Biochemist: How does our starting design, an 81-residue minibinder, sit on its target, a DinB-like domain-containing protein?

Target: MHSIGAGTMFAFVVLTCNAHATFSDAVKDVPFDDLGKKPHDLPYSIWQLTEHTRIAQNDILEFCSNKNYKEKNWPADYWPKKNAPSNESEWKNSLQQIKDDLDAFIDLLKDDDADIYVPFEHGNGQNLMREALLIVDHTSYHTGEILIIRRLLGNWKKS

Starting design: GKSLAEQFVLLGIEFLKHLKEMAKEASESEEGYTHQGVSLHVIIAVAQVVAKAAKEAAKGEDLPEEIKEVEELLKEILKYQ

Structure prediction before any mutation:
């Protein structure tokens, strides 16, 4: 029997999808003109937090799927340079890539030959289980920050 | 072989053992918090979900030693709070 098993893989997929469902709700229907605002001297806009989430998730995916992974420079390479997207297309493309990269990461979890507990040879003790939990943790943290900004701007819908 | 419910509980136990090691590592990190590490509060939340799911899966099964191990692992993880 494969060490991960169908039940464990299913639990990871469910946990990962639930974190991204909450993220998807947080970024849904944000007025375009609000994406670059930083109320009350908060350090990041919704765009910056969203793009940071995309970059970090893509980096985790690359680490897990590419033996020749090259470490980015923290923190500069993990943040966008501008406060807002240039247009609607850039905003929607970032959201689409977050979704596509999540699907690719879930495919790694579904691979029956993968052992989620075995450390990556090119890593420093990290395994697939740890990286899955890191995606959940990181996405949820920034989802909370996005929701606070939306409440401060008055554009968050109620229950 | 083992029932599907027993297999799920045993996989939950293996998962909890790894979460325990992660919780220990997270609790020992005193150098600045980074977003590159999995936070202790997420590790604990996931452990509680996994333990609850394992106990629910064990209902209708005779798995007392396995459930005892789930509860002991969760107790050990919660000590890091």
């Amino acid at each position: 029997m494969h060490s991960i098993g169908a039940g464990t893989m299913f639990a990871f997929v469910v946990l990962t999808c639930n974190a991204h469902a909450t993220f998807s709700d947080a970024v849904k229907d944000v007025p375009f003109d609000d994406l670059g605002k930083k109320p009350h001297d908060l350090p990041y806009s919704i765009w910056q937090l969203t793009e940071h989430t995309r970059i970090a998730q893509n980096d985790i995916l690359e680490f897990c799927s590419n033996k020749n992974y090259k470490e980015k420079n923290w923190p500069a390479d993990y943040w966008p340079k501008k406060n807002a997207p240039s247009n609607e297309s850039e905003w929607k493309n970032s959201l689409q890539q977050i979704k596509d990269d999540l699907d690719a990461f879930i495919d790694l979890l579904k691979d029956d030959d993968a052992d989620i507990y075995v450390p990556f040879e090119h890593g420093n003790g990290q395994n697939l289980m740890r990286e899955a939990l890191l995606i959940v943790d990181h996405t949820s943290y920034h989802t909370g920050e996005i929701l606070i900004i939306r409440r401060l701007l008055g554009n968050w819908k109620k229950s | 072989g083992k029932s599907l419910a027993e297999q799920f509980v045993l996989l939950g136990i293996e998962f909890l053992k790894h979460l325990k090691e992660m919780a220990k590592e997270a609790s020992e990190s005193e150098e600045g918090y980074t977003h590159q590490g999995v936070s202790l509060h997420v590790i604990i939340a996931v452990a509680q979900v996994v333990a609850k799911a394992a106990k629910e899966a064990a209902k209708g099964e005779d798995l007392p030693e396995e459930i005892k191990e789930v509860e002991e692992l969760l107790k050990e993880i919660l000590k890091y709070q």

Structural biologist: Every structure and outcome here comes from computation, not measurement. The binder's first helix lays Phe15, His18 and Met22 across a patch including target Tyr117, Met129 and Leu133. In the following loop, Ser39 hydrogen-bonds to target Asp137, while the second helix contributes Val42 and Val46.

Biochemist: What does the first trial, alanine in place of Gly12, do?

Structural biologist: It is predicted to boost binding greatly, and becomes the working design. Glycine has no steady contact and alanine only grazes target Met9, but binder Phe15 gains packing against target Met9 and Phe10. Alanine probably steadies the first helix.

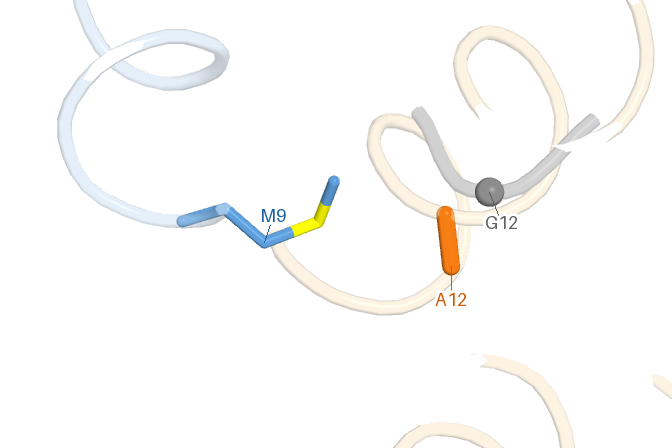
Alanine (new, orange) in place of Gly12 (old, gray), beside target Met9 (blue). The close-ups each come from a single predicted structure, whose polar contacts are dashed; the text follows the consensus of the predictions, so the two can differ.

Biochemist: And asparagine in place of Glu14, with phenylalanine in place of Tyr33?

Structural biologist: Predicted binding hardly changes, so neither stays. Position 14 loses its hydrogen bond to target His2, and the loop's ring at 33 moves from target Asp137 and Tyr141 to His138. Those old contacts seem dispensable.

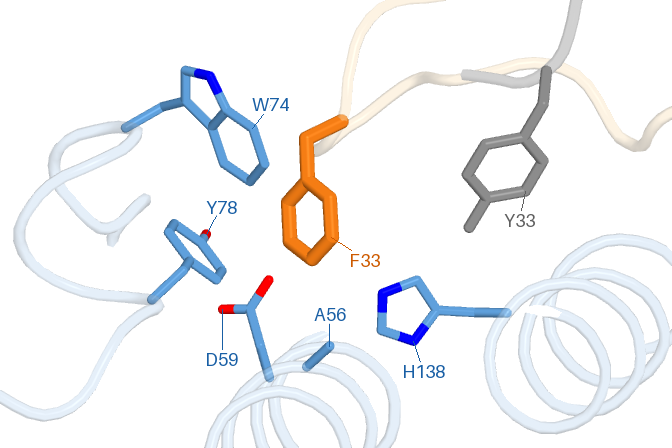
Phenylalanine in place of Tyr33, with target Trp74, Tyr78 and His138.

Biochemist: Tyrosine in place of His41, plus glycine in place of Val42?

Structural biologist: Together they are expected to hurt badly, and are dropped. Val42 rests against target Asp137, which His41 only brushes; the variant cannot be placed reliably. Glycine may loosen the second helix, or tyrosine may crowd it.

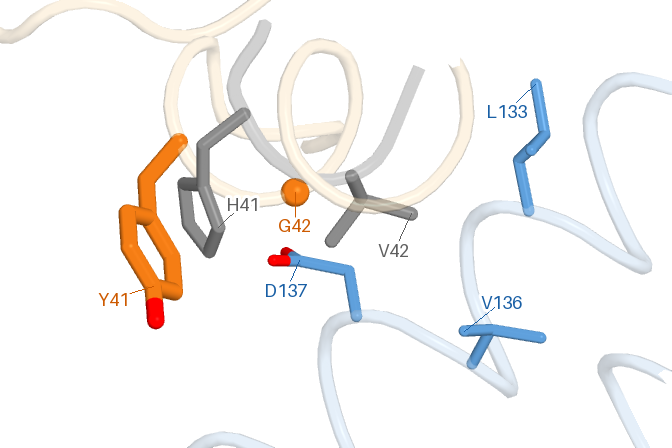
Glycine in place of Val42 and tyrosine in place of His41, with target Leu133, Val136 and Asp137.

Biochemist: What about leucine in place of Glu14 and phenylalanine in place of Leu19?

Structural biologist: This pair is predicted to diminish binding sharply, so the working design stands. Glu14 meets target His2 and Tyr117, and Leu19 meets target Met129. With no trustworthy pose afterward, contacts cannot explain the loss.

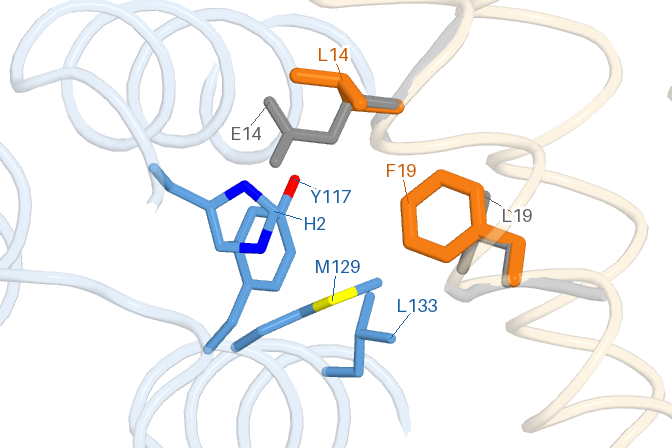
Phenylalanine in place of Leu19 and leucine in place of Glu14, overlaid on the earlier pose with target His2, Tyr117 and Met129.

Biochemist: Alanine in place of Leu11, with glutamate in place of Val49?

Structural biologist: That is expected to help, and both carry forward. Alanine keeps target Met9 but releases Gly5 and Ala6; position 49 still touches target Cys17. Binder Phe15 gains a backbone hydrogen bond to target Tyr117, and binder Glu25 a salt bridge to target Arg130. Neither substitution can be credited alone.

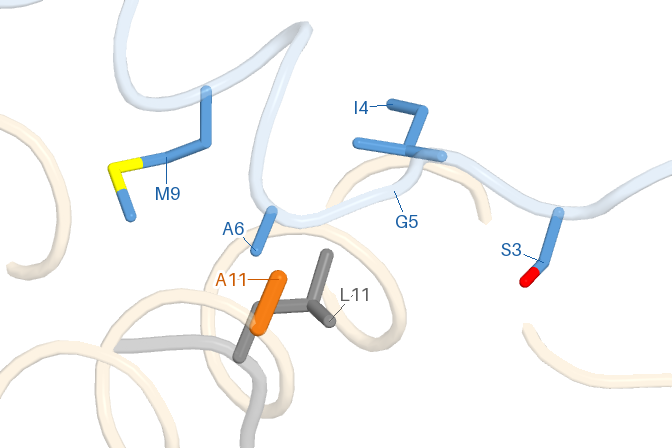
Alanine in place of Leu11, with target Gly5, Ala6 and Met9.

Biochemist: How does isoleucine in place of Gly37 fare?

Structural biologist: Expected binding is much the same, so glycine stays. The pose shifts, but either loop residue only skims target Leu134 and Asp137, so the added bulk apparently finds little to grip.

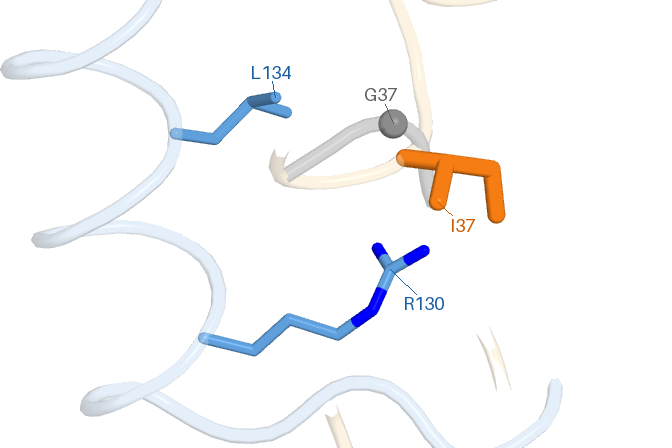
Isoleucine in place of Gly37, with target Arg130 and Leu134.

Biochemist: Tryptophan in place of His18, and lysine in place of Gly37?

Structural biologist: They are predicted to diminish binding, and are set aside. Tryptophan keeps target Tyr117 and Met129 and adds Arg130 and Leu133, while lysine scarcely engages. However, binder Phe15 loses target Phe10 and Ile116, so the larger ring may disturb its neighbor.

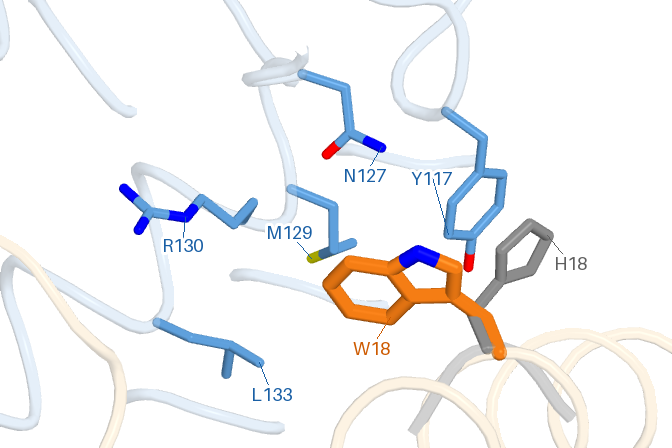
Tryptophan in place of His18, with target Tyr117, Met129, Arg130 and Leu133.

Biochemist: And valine in place of Ser39?

Structural biologist: It is expected to hurt severely, so serine remains. Serine hydrogen-bonds to target Asp137 through both backbone and side chain. Valine, with no hydroxyl to offer the carboxylate, loses both bonds, which likely explains the cost.

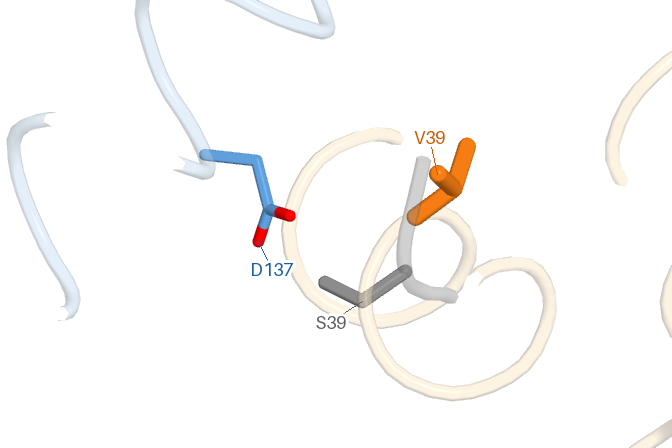
Valine in place of Ser39, with target Asp137.

Biochemist: Tyrosine in place of His18?

Structural biologist: This substitution is predicted to diminish binding greatly, and is discarded. Histidine lies against target Tyr117 and Met129, whereas the variant has no dependable pose. Taken with tryptophan, this suggests larger rings fit poorly.

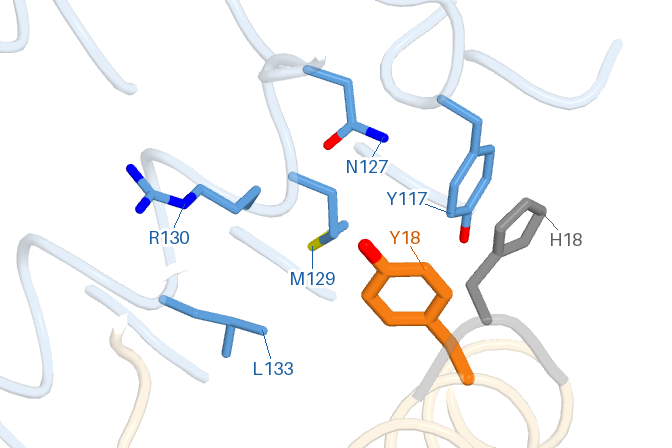
Tyrosine in place of His18, with target Tyr117 and Met129.

Biochemist: What of phenylalanine in place of Leu19 with glutamate in place of Thr34?

Structural biologist: The combination is expected to hurt badly, and neither is kept. Phenylalanine reaches target Leu133 as well as Met129. Where threonine brushes target Arg130, glutamate hydrogen-bonds to target His52, His138 and His142. Yet the pose shifts, and binder Leu4 and Gln7 lose contacts near the target's N-terminus.

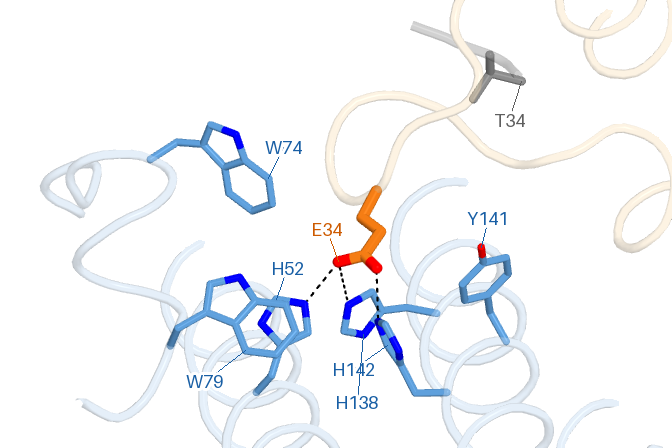
Glutamate in place of Thr34, with the old binder overlaid on the new pose beside target His52, His138 and His142.

Biochemist: And glutamate in place of Thr34 alone?

Structural biologist: Predicted binding stays about level, so threonine remains. The same histidine bonds form, perhaps offset by losing the salt bridge to target Arg130. This points to binder Phe19 as the likely problem in the previous trial.

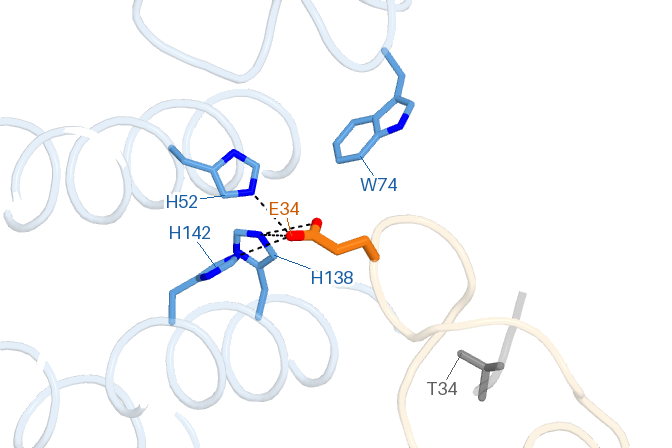
Glutamate in place of Thr34, with the old binder overlaid beside target His52, Trp74, His138 and His142.

Biochemist: Lysine in place of Tyr33?

Structural biologist: No real difference is expected, and tyrosine stays. Neither loop side chain holds a steady contact with the target.

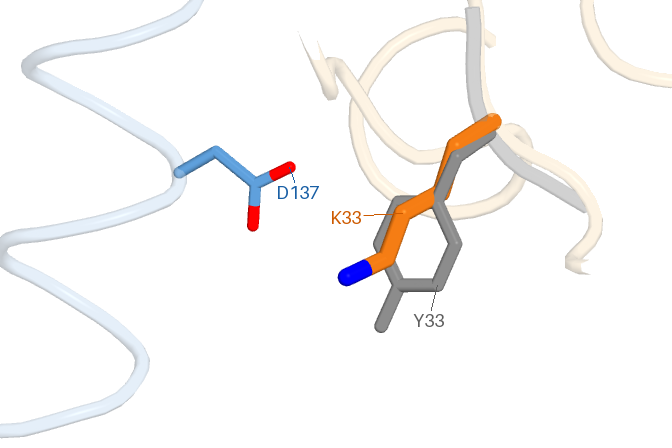
Lysine in place of Tyr33, with target Asp137.

Biochemist: Isoleucine in place of Phe15, plus asparagine in place of Tyr33?

Structural biologist: They are predicted to diminish binding steeply, and both are dropped. Phenylalanine spans target Met9, Phe10, Ile116, Tyr117 and Met129; isoleucine reaches only target Ala6, Met9 and Phe10. Position 33 remains unengaged, so losing the broad ring at 15 is the likelier cause.

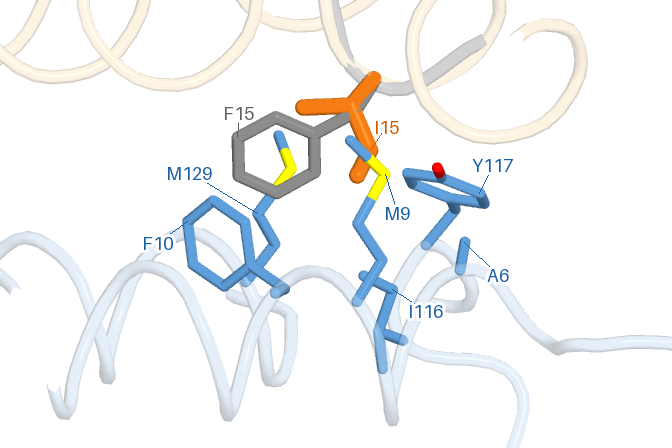
Isoleucine in place of Phe15, with target Met9, Phe10, Ile116, Tyr117 and Met129.

Biochemist: Tyrosine in place of His35, with threonine in place of Val42?

Structural biologist: This pair is expected to help, and joins the working design. Threonine, shaped like valine, keeps packing against target Asp137, adds a hydrogen bond to it and reaches target Val136. Neither residue at 35 makes steady contact, so threonine plausibly matters more, though no trial isolates it.

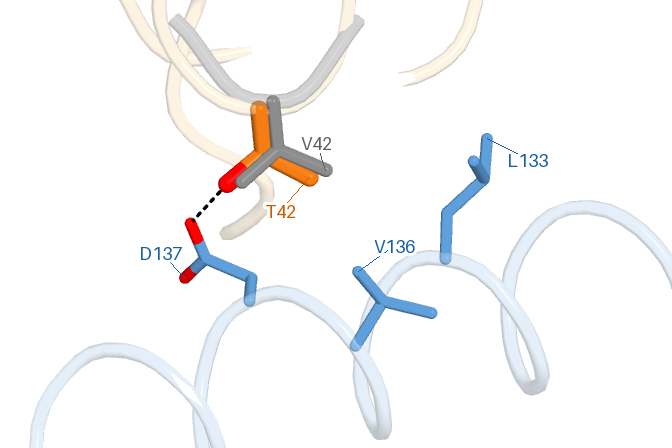
Threonine in place of Val42, with target Leu133, Val136 and Asp137.

Biochemist: Histidine in place of Ala11, and lysine in place of Glu14?

Structural biologist: They are predicted to boost binding, and both are kept. Alanine has only glancing contacts, whereas histidine lies along target Ile4, Gly5, Ala6 and Met9 and hydrogen-bonds to Ile4's backbone. Lysine, like glutamate, leans on target Tyr117. Histidine may secure the target's N-terminal loop, but the charge reversal could also contribute.

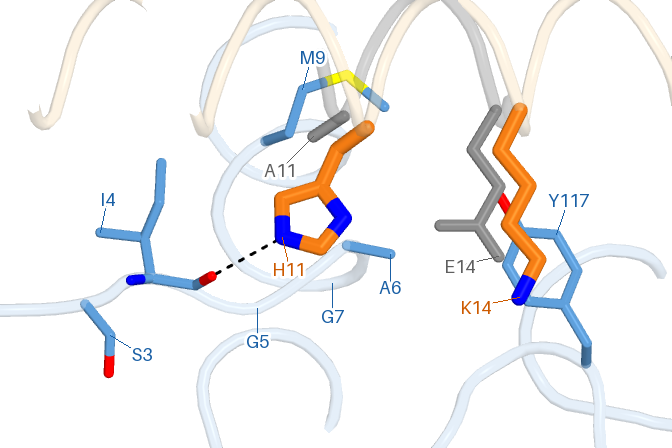
Histidine in place of Ala11 and lysine in place of Glu14, with target Ile4, Gly5, Met9 and Tyr117.

Biochemist: Serine in place of Phe8, with isoleucine in place of His11?

Structural biologist: That is expected to hurt, so neither stays. Serine gives up most of phenylalanine's packing against target Ile4, Met9 and Phe12, and isoleucine's side chain cannot hydrogen-bond to the target's backbone. Either loss could matter.

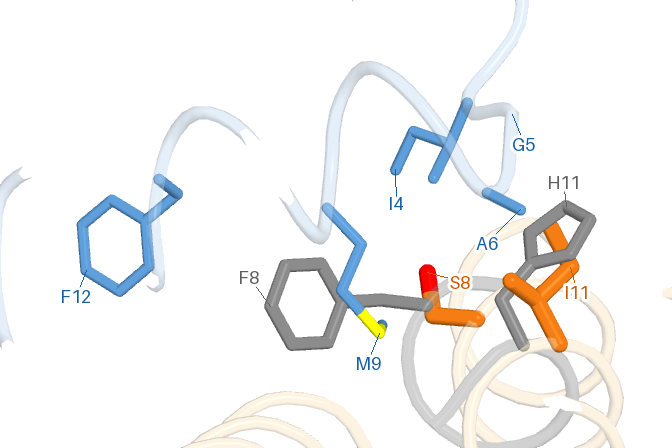
Isoleucine in place of His11 and serine in place of Phe8, with target Ile4, Met9 and Phe12.

Biochemist: Which design comes out best overall?

Structural biologist: The one carrying His11, Ala12, Lys14, Tyr35, Thr42 and Glu49, predicted to bind far better than the start: GKSLAEQFVLHAIKFLKHLKEMAKEASESEEGYTYQGVSLHTIIAVAQEVAKAAKEAAKGEDLPEEIKEVEELLKEILKYQ

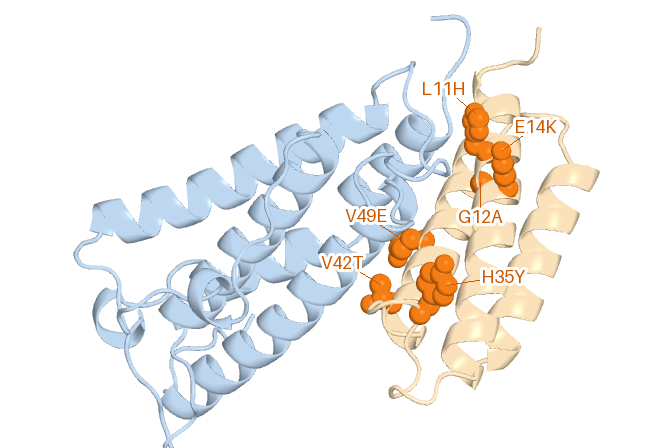
The final complex, with the target pale blue, the binder pale orange and side chains differing from the start as orange spheres.

Biochemist: So what does this target want from a binder?

Structural biologist: The predictions favor a first helix with aromatic rings at 8 and 15 against the target's hydrophobic surface, alanine over glycine at 12, and probably histidine at 11 to bond with the target's backbone. Around target Asp137, they favor small hydroxyl-bearing side chains: serine at 39 and probably threonine at 42.

They argue against larger rings at 18, phenylalanine at 19, valine at 39, and glycine at 42 paired with tyrosine at 41. Binder loop positions 33, 34 and 37 appear tolerant, and extra contacts there need not improve predicted binding.